The binder covered a broad, largely nonpolar face of the strands of a general stress protein's FMN-binding split barrel domain, from Alphaproteobacteria, along with the neighboring loops. All structures and binding outcomes here were computed, not measured.

Target: MESHVRERFWKAFAASPFIMMRLESAHGHAEPMTALLDKEAHHAVWFVCKRDNRIGAGGRAMGQVMTKGHDVFACIAGTLVEETDPAVRDRHWTNHVEAWFPNGKHDPSIVMLRFEIDDAEVWTSDVGITGLFKLATGGTIDPSRTGEHEVGAV

Starting 86-residue binder: GRIVEAYMKDREGKVASEIYPEEYLIKNFGSKENVEDFVDRQRMMRAFFMYMRQNGVDLRDPEAVGKYFQKFVKKFPSAEDFFASQ

A model of the two together, with the target as the first chain:
Amino acid sequence: MESHVRERFWKAFAASPFIMMRLESAHGHAEPMTALLDKEAHHAVWFVCKRDNRIGAGGRAMGQVMTKGHDVFACIAGTLVEETDPAVRDRHWTNHVEAWFPNGKHDPSIVMLRFEIDDAEVWTSDVGITGLFKLATGGTIDPSRTGEHEVGAV
Amino acid sequence: GRIVEAYMKDREGKVASEIYPEEYLIKNFGSKENVEDFVDRQRMMRAFFMYMRQNGVDLRDPEAVGKYFQKFVKKFPSAEDFFASQ
Repeated sequence: MESHVRERFWKAFAASPFIMMRLESAHGHAEPMTALLDKEAHHAVWFVCKRDNRIGAGGRAMGQVMTKGHDVFACIAGTLVEETDPAVRDRHWTNHVEAWFPNGKHDPSIVMLRFEIDDAEVWTSDVGITGLFKLATGGTIDPSRTGEHEVGAV
Repeated sequence: GRIVEAYMKDREGKVASEIYPEEYLIKNFGSKENVEDFVDRQRMMRAFFMYMRQNGVDLRDPEAVGKYFQKFVKKFPSAEDFFASQ
């Protein structure tokens, strides 16, 4: 684990994975989404929606999370791309998803999107730190700077 | 920083219950209880952004955002406490 804040975010988010999503190119309100998680991948989350949903076209996107208990706040940036790997699609086609889309995963009006996370800003309210860290595991994260934004600890 | 700024370009910041029917949200989140919890979180986010704007917080400064997040949560245990103070 690269930082306490990162681990805390993912634990809290996995327990209640509700997020407001919007495309960077879009005007107007964000879309309320349930994120589908892969425990082994903290670089991505998945969504299933209609292609005409306000995020359905994909592209650069942002998510915003306030965790249950109001103690972690996050803003996440990345790219929404269509998930085409059948094994990945099958793994994320849960009973919850099936209840939403009874015509099944081959319904042409449905898209599964992979949100490839490349940057995040995460804050906690109770540790007295102003924390910024990168969520990307293969990206531009500088390990010497992750969790270093605990300022004022003199 | 830039992510917070980019997200906030829509000044109204509507919460899900102001946009979507309750039945849609219950289906999306699994229960009325989960919807109420999510809307509460959204109201808290809206309140926090208003608080930062009122205090002239530079959203590009992650340390300032975090400092004011801590102050905000201490001062306003709920979104209702914040909105009542407005």

Mutated residues belong to the binder, and the partners they touch belong to the target. The incumbent is the best design so far.

## Step 1: Met8 and Asp40

Met8, without a steady contact, went to Ser, and Asp40, hydrogen-bonded to target His70, to Glu. The predicted call was better, and both were kept. Glu40 packed against His70 instead, while Ser8 found no steady partner. These contacts leave the gain unexplained.

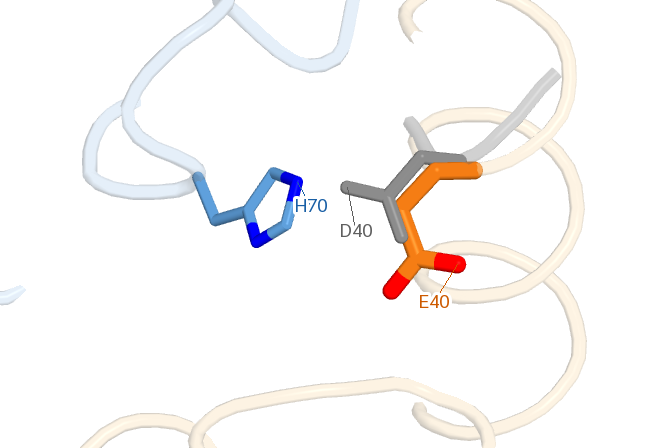
Asp40 to Glu beside His70, with the old side chain gray, the new orange and the target blue. Throughout, dashed lines are the polar contacts of just the one model drawn; only those that persist from model to model count as bonds in the text.

## Step 2: Arg41, Met45 and Phe49

Arg41, hydrogen-bonded to target Ser16 and the Met66 backbone, went to Ser. Met45, against Met20, Met66 and Phe73, went to His, and Phe49, against Phe73, to Leu. Together they compromised predicted affinity. Ser41 traded those bonds for one to the Thr67 backbone, His45 lost Met20, and Leu49 lost contact. Thinner coverage of nonpolar surface probably contributed.

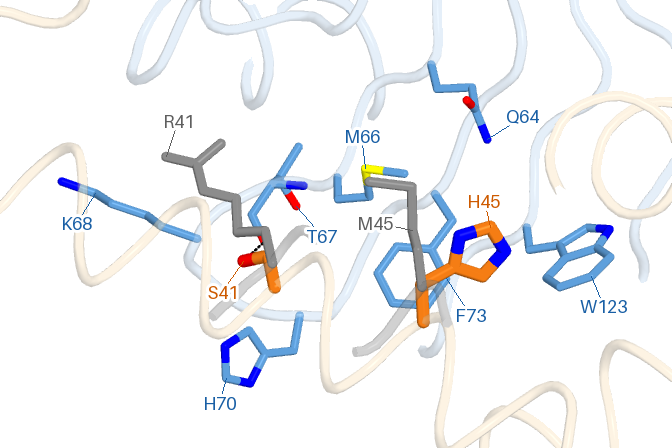
Arg41 to Ser and Met45 to His, near target Met66, Thr67 and Phe73.

## Step 3: Pro62 and Val65

Pro62 and Val65 each went to Leu. Both had met target Trp123, the first through a backbone hydrogen bond, the second by packing. The pair weakened predicted binding. Leu65 still touched Trp123, but Leu62 lay against His149 without the bond, a plausible cost.

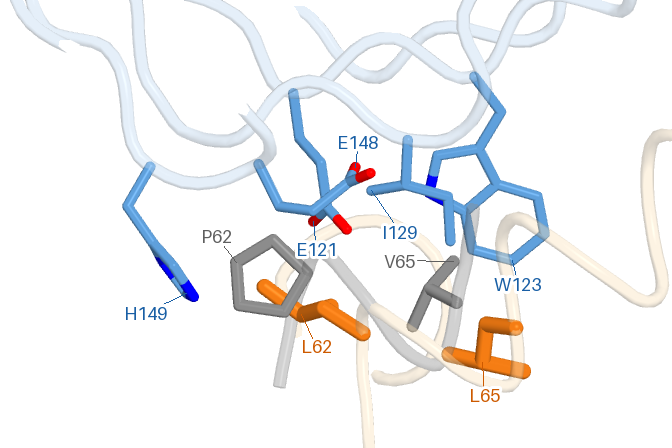
Pro62 to Leu and Val65 to Leu, near target Trp123 and His149.

## Step 4: Lys27, Arg41 and Val65

Lys27, against target Trp100, went to Ile; Arg41, bonded to Ser16 and Met66, to Leu; and Val65, against Trp123, to Tyr. In brief, the prediction was far worse. The binder shifted, with Ile27 backbone-bonded to Trp100 and Tyr65 reaching Phe73 and Cys75. Leu41 touched Phe18 and Lys68, but its hydrocarbon side chain could not replace arginine's hydrogen bonds, one likely liability.

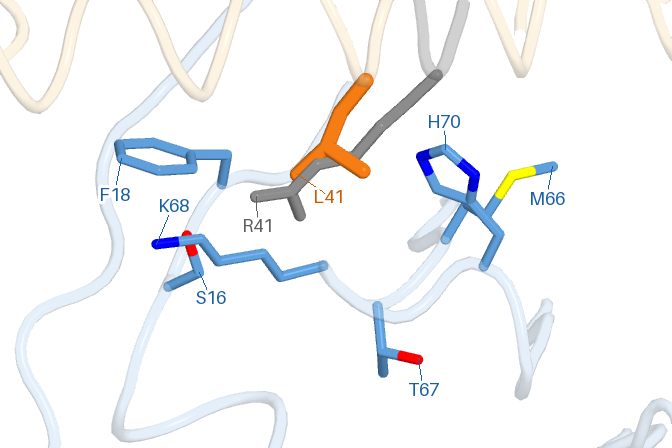
Arg41 to Leu, near target Ser16, Phe18, Met66 and Lys68.

## Step 5: Lys27 and Asp37

Lys27, against target Trp100, went to His, and Asp37, against Lys68, to Leu. Following these mutations, predicted binding was reduced. His27 retained Trp100 and bonded to its backbone, whereas Leu37 made no steady contact. Removing an acid beside the positive Lys68 may have hurt.

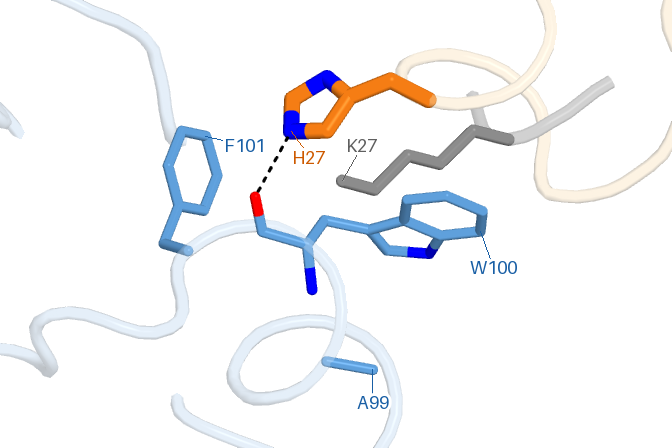
Lys27 to His beside target Trp100.

## Step 6: Glu40 and Arg41

Glu40, against target His70, went to Arg, and Arg41, bonded to Ser16 and Met66, to Glu. This variant's predicted affinity came out behind the incumbent's. The binder shifted, and Arg40 only grazed His70. Glu41 bonded to the Lys68 backbone but lost the earlier bonds, perhaps because a carboxylate cannot donate hydrogen bonds to backbone carbonyls.

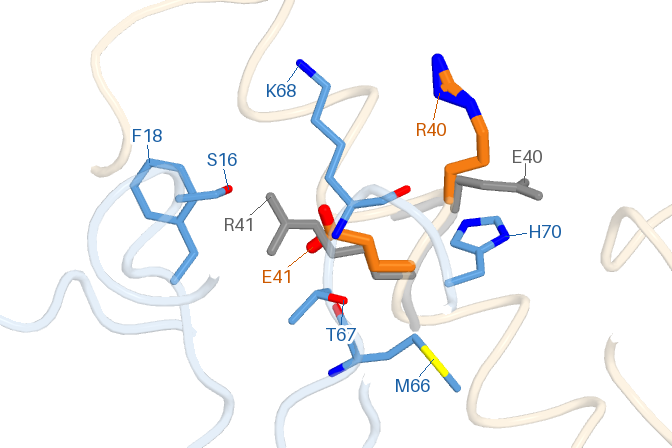
Glu40 to Arg and Arg41 to Glu, near target Ser16, Met66, Lys68 and His70.

## Step 7: Lys9, Ser31 and Arg41

Lys9, touching target Arg22 and the Ala26 backbone, went to Leu; Ser31, without a steady partner, to Gly; and Arg41, bonded to Ser16 and Met66, to Gln. The predicted call was better, making this the incumbent. The binder shifted, and Leu9 formed backbone hydrogen bonds with Arg22 and Gln64, while Gly31 stayed out of contact. Gln41 preserved arginine's bonds, as its amide can also donate. Removing positive charges near Arg22 and Lys68 may have helped, though no mutation was isolated.

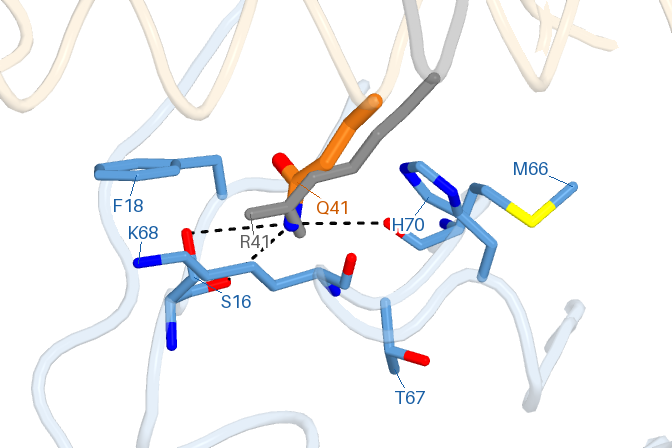
Arg41 to Gln, near target Ser16, Met66, Thr67 and Lys68.

## Step 8: Lys27 and Glu63

Lys27, against target Trp100, and Glu63, without a steady contact, each went to Arg. Predicted affinity was essentially conserved, and the incumbent stayed. Arg27 also packed on Trp100, and Arg63 found no partner. Either long, basic side chain apparently suited the tryptophan ring.

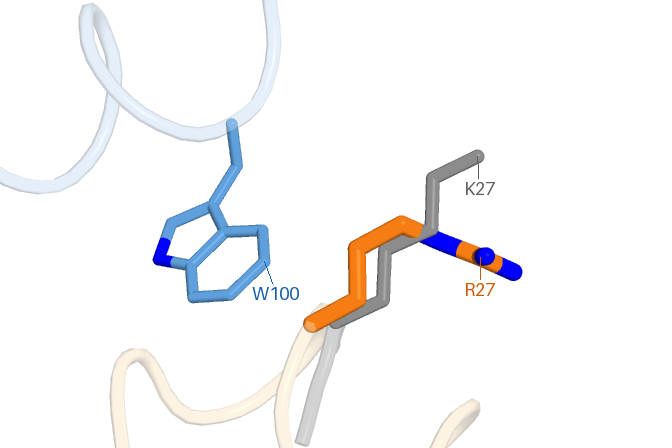
Lys27 to Arg beside target Trp100.

## Step 9: Leu9, Phe29 and Val73

Leu9, bonded to target Arg22 and Gln64, went to Met; Phe29, against Phe18, Pro32 and Met33, to Trp; and Val73, against Ser125, to Ala. The set weakened predicted binding. Met9 lost the Arg22 bond, Trp29 exchanged Phe18 for bonds to Thr34 and Trp100, and Ala73 scarcely reached the target. The losses evidently outweighed the new bonds.

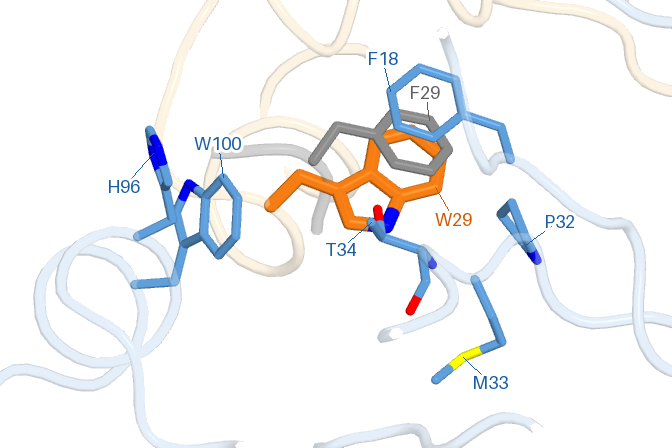
Phe29 to Trp, near target Phe18, Pro32, Thr34 and Trp100.

## Step 10: Asn34 and Val73

Asn34, against target Phe18, went to Pro, and Val73, against Ser125, to Asp. In a word, the prediction was worse. Pro34 still touched Phe18, and Asp73 gained hydrogen bonds to His70 and Ser125. These may not have repaid the cost of stripping water from a charged group.

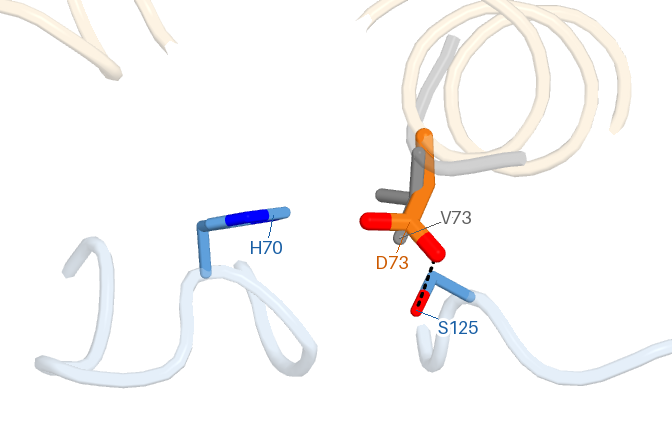
Val73 to Asp, near target His70 and Ser125.

## Step 11: Tyr24 and Asp37

Tyr24, hydrogen-bonded to target Glu31, went to Arg, and Asp37, now salt-bridged to Lys68, to Glu. Afterward, predicted binding was about unaltered, and neither was kept. Glu37 retained the bridge and bonded to Ser16. Arg24 paired with Glu31 but approached the positive Arg54, so attraction and repulsion may have cancelled.

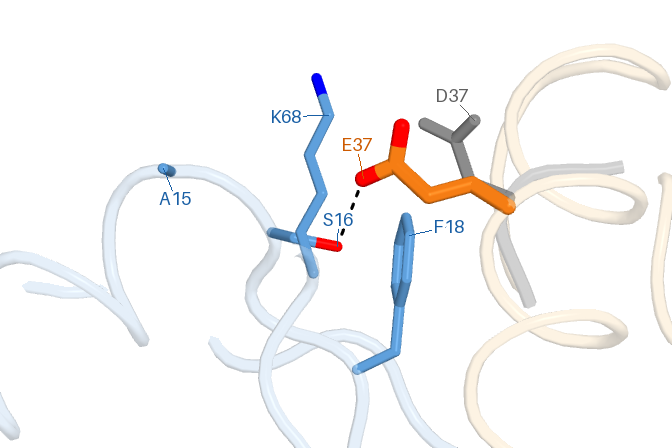
Asp37 to Glu, near target Ser16, Phe18 and Lys68.

## Step 12: Phe29 and Met44

Phe29, against target Phe18, Pro32 and Met33, went to Leu, and Met44, against Met66 and His70, to Ala. Predicted affinity came out ahead, and this variant became the incumbent. Leu29 gave up Phe18 but gained a backbone bond to Thr34, and Ala44 kept both partners. Smaller side chains perhaps let the binder settle closer, since binder Asn28 also gained a bond to target Asn53.

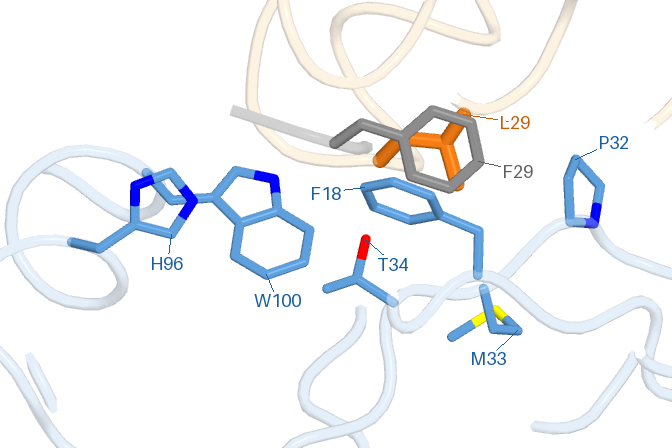
Phe29 to Leu, near target Phe18, Pro32, Met33 and Thr34.

## Step 13: Tyr20 and Leu29

Tyr20, touching target Met20, Ala30 and Pro32, went to Pro, and Leu29, touching Pro32, Met33 and Thr34, to Thr. The predicted call was far worse. The binder shifted, Pro20 lost contact, and Thr29 touched only Phe18. Both mutations removed packing on Pro32, and proline, lacking a backbone NH, may also have disturbed its strand.

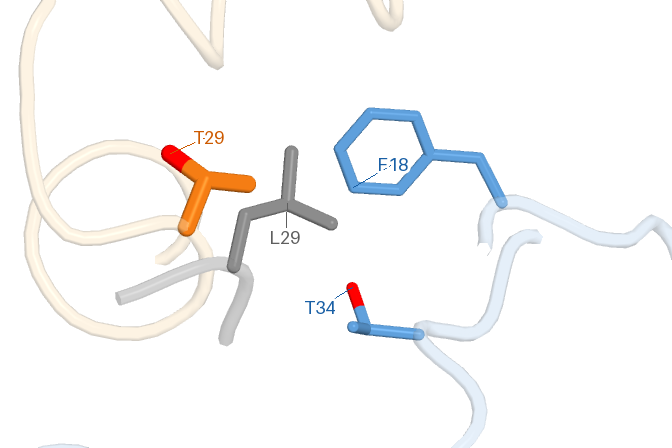
Leu29 to Thr near target Phe18 and Thr34, with the old binder overlaid on the new pose.

## Step 14: Ala6 and Ala79

Ala6, against target Met20, went to Val, and Ala79, grazing His70, to Pro. Introduced together, they lowered predicted affinity. Val6 kept Met20 and Pro79 packed against His70, but binder Tyr20 lost its contact with Met20. Crowding there, or proline straining its helix, could account for the result.

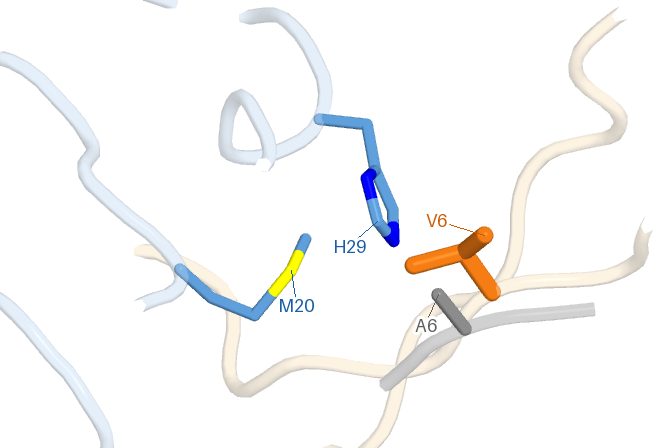
Ala6 to Val, near target Met20 and His29.

## Step 15: Ala6, Asp37 and Phe48

Ala6, against target Met20, went to Leu; Asp37, bonded to Ser16 and salt-bridged to Lys68, to Asn; and Phe48, against Met66 and Phe73, to Gln. These greatly weakened predicted binding. Leu6 added Pro32, but Asn37 merely brushed Lys68, and Gln48 hardly reached Met66. Losing both a charge pair and aromatic packing was probably costly.

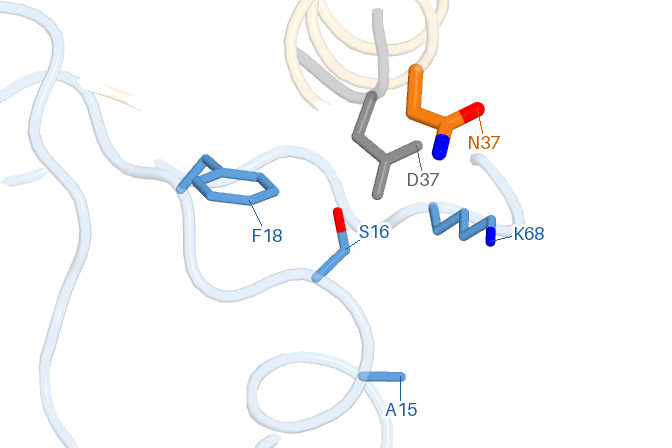
Asp37 to Asn, near target Ser16, Phe18 and Lys68.

## Step 16: Ala6 and Arg11

Ala6, against target Met20, and Arg11, bonded to the Glu24 backbone, each went to Phe. The prediction, in a word, was worse. Phe6 reached further residues, including Arg22 and Gln64, while Phe11 had no steady partner. Binder Ser8 and Leu9 lost their bonds to Arg22, and Leu9 its bond to Gln64, suggesting that the ring displaced their strand.

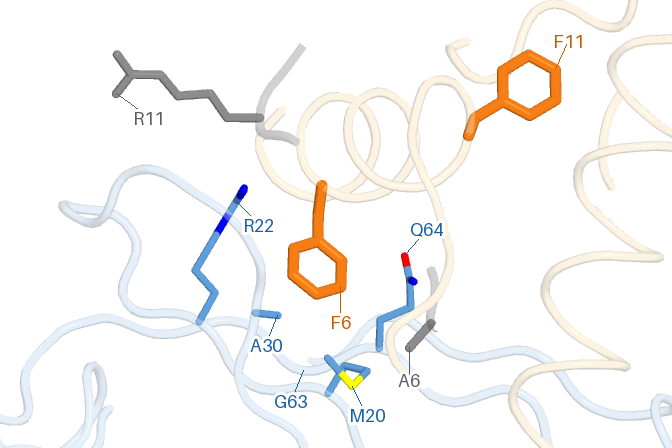
Ala6 to Phe and Arg11 to Phe, with target Met20, Arg22 and Gln64 and the old binder overlaid on the new pose.

## Step 17: Ala16, Phe48 and Val73

Ala16, grazing target Arg22, went to Leu; Phe48, against Met66 and Phe73, to Tyr; and Val73, against His70 and Ser125, to Leu. Following these mutations, predicted binding was about the same, and the incumbent stood. Leu16 reached Gly28, Tyr48 kept both partners, and Leu73 kept Ser125. Similar chemistry at 48 and 73 probably preserved enough packing.

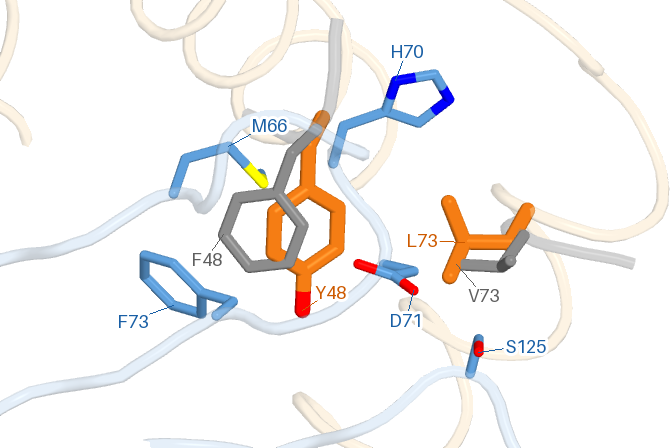
Phe48 to Tyr and Val73 to Leu, near target Met66, His70, Phe73 and Ser125.

## What the target favors

The best design came from step 12. It carried Ser8, Leu9, Leu29, Gly31, Glu40, Gln41 and Ala44, and was predicted to bind far better than the start, with a confidently modelled interface.

Final binder: GRIVEAYSLDREGKVASEIYPEEYLIKNLGGKENVEDFVEQQRAMRAFFMYMRQNGVDLRDPEAVGKYFQKFVKKFPSAEDFFASQ

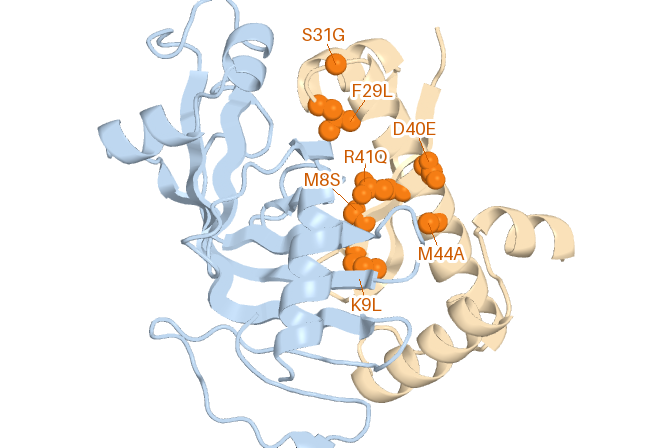
The final complex, with the target pale blue, the binder pale orange and mutated side chains as orange spheres.

Because mutations came in groups, preferences at single positions remain inferences. The predictions favor nonpolar coverage of two target patches. Binder Tyr20, Leu29 and Phe38 covered the region around Met20 and Pro32, while Met45, an aromatic residue at 48, and Phe49 covered Met66 and Phe73. Binder Pro62, Val65 and the unmutated Phe69 met target Trp123, with Val or Leu suiting position 73 nearby.

For polar contacts, the predictions favor an acid at binder position 37 facing target Lys68, a neutral hydrogen-bond donor such as Gln at 41, and intact backbone bonds from position 9 to target Arg22 and Gln64. They disfavor enlarging binder Ala6 or Val65, putting proline at 20, placing a charge at 73, or trading nonpolar packing for polar side chains.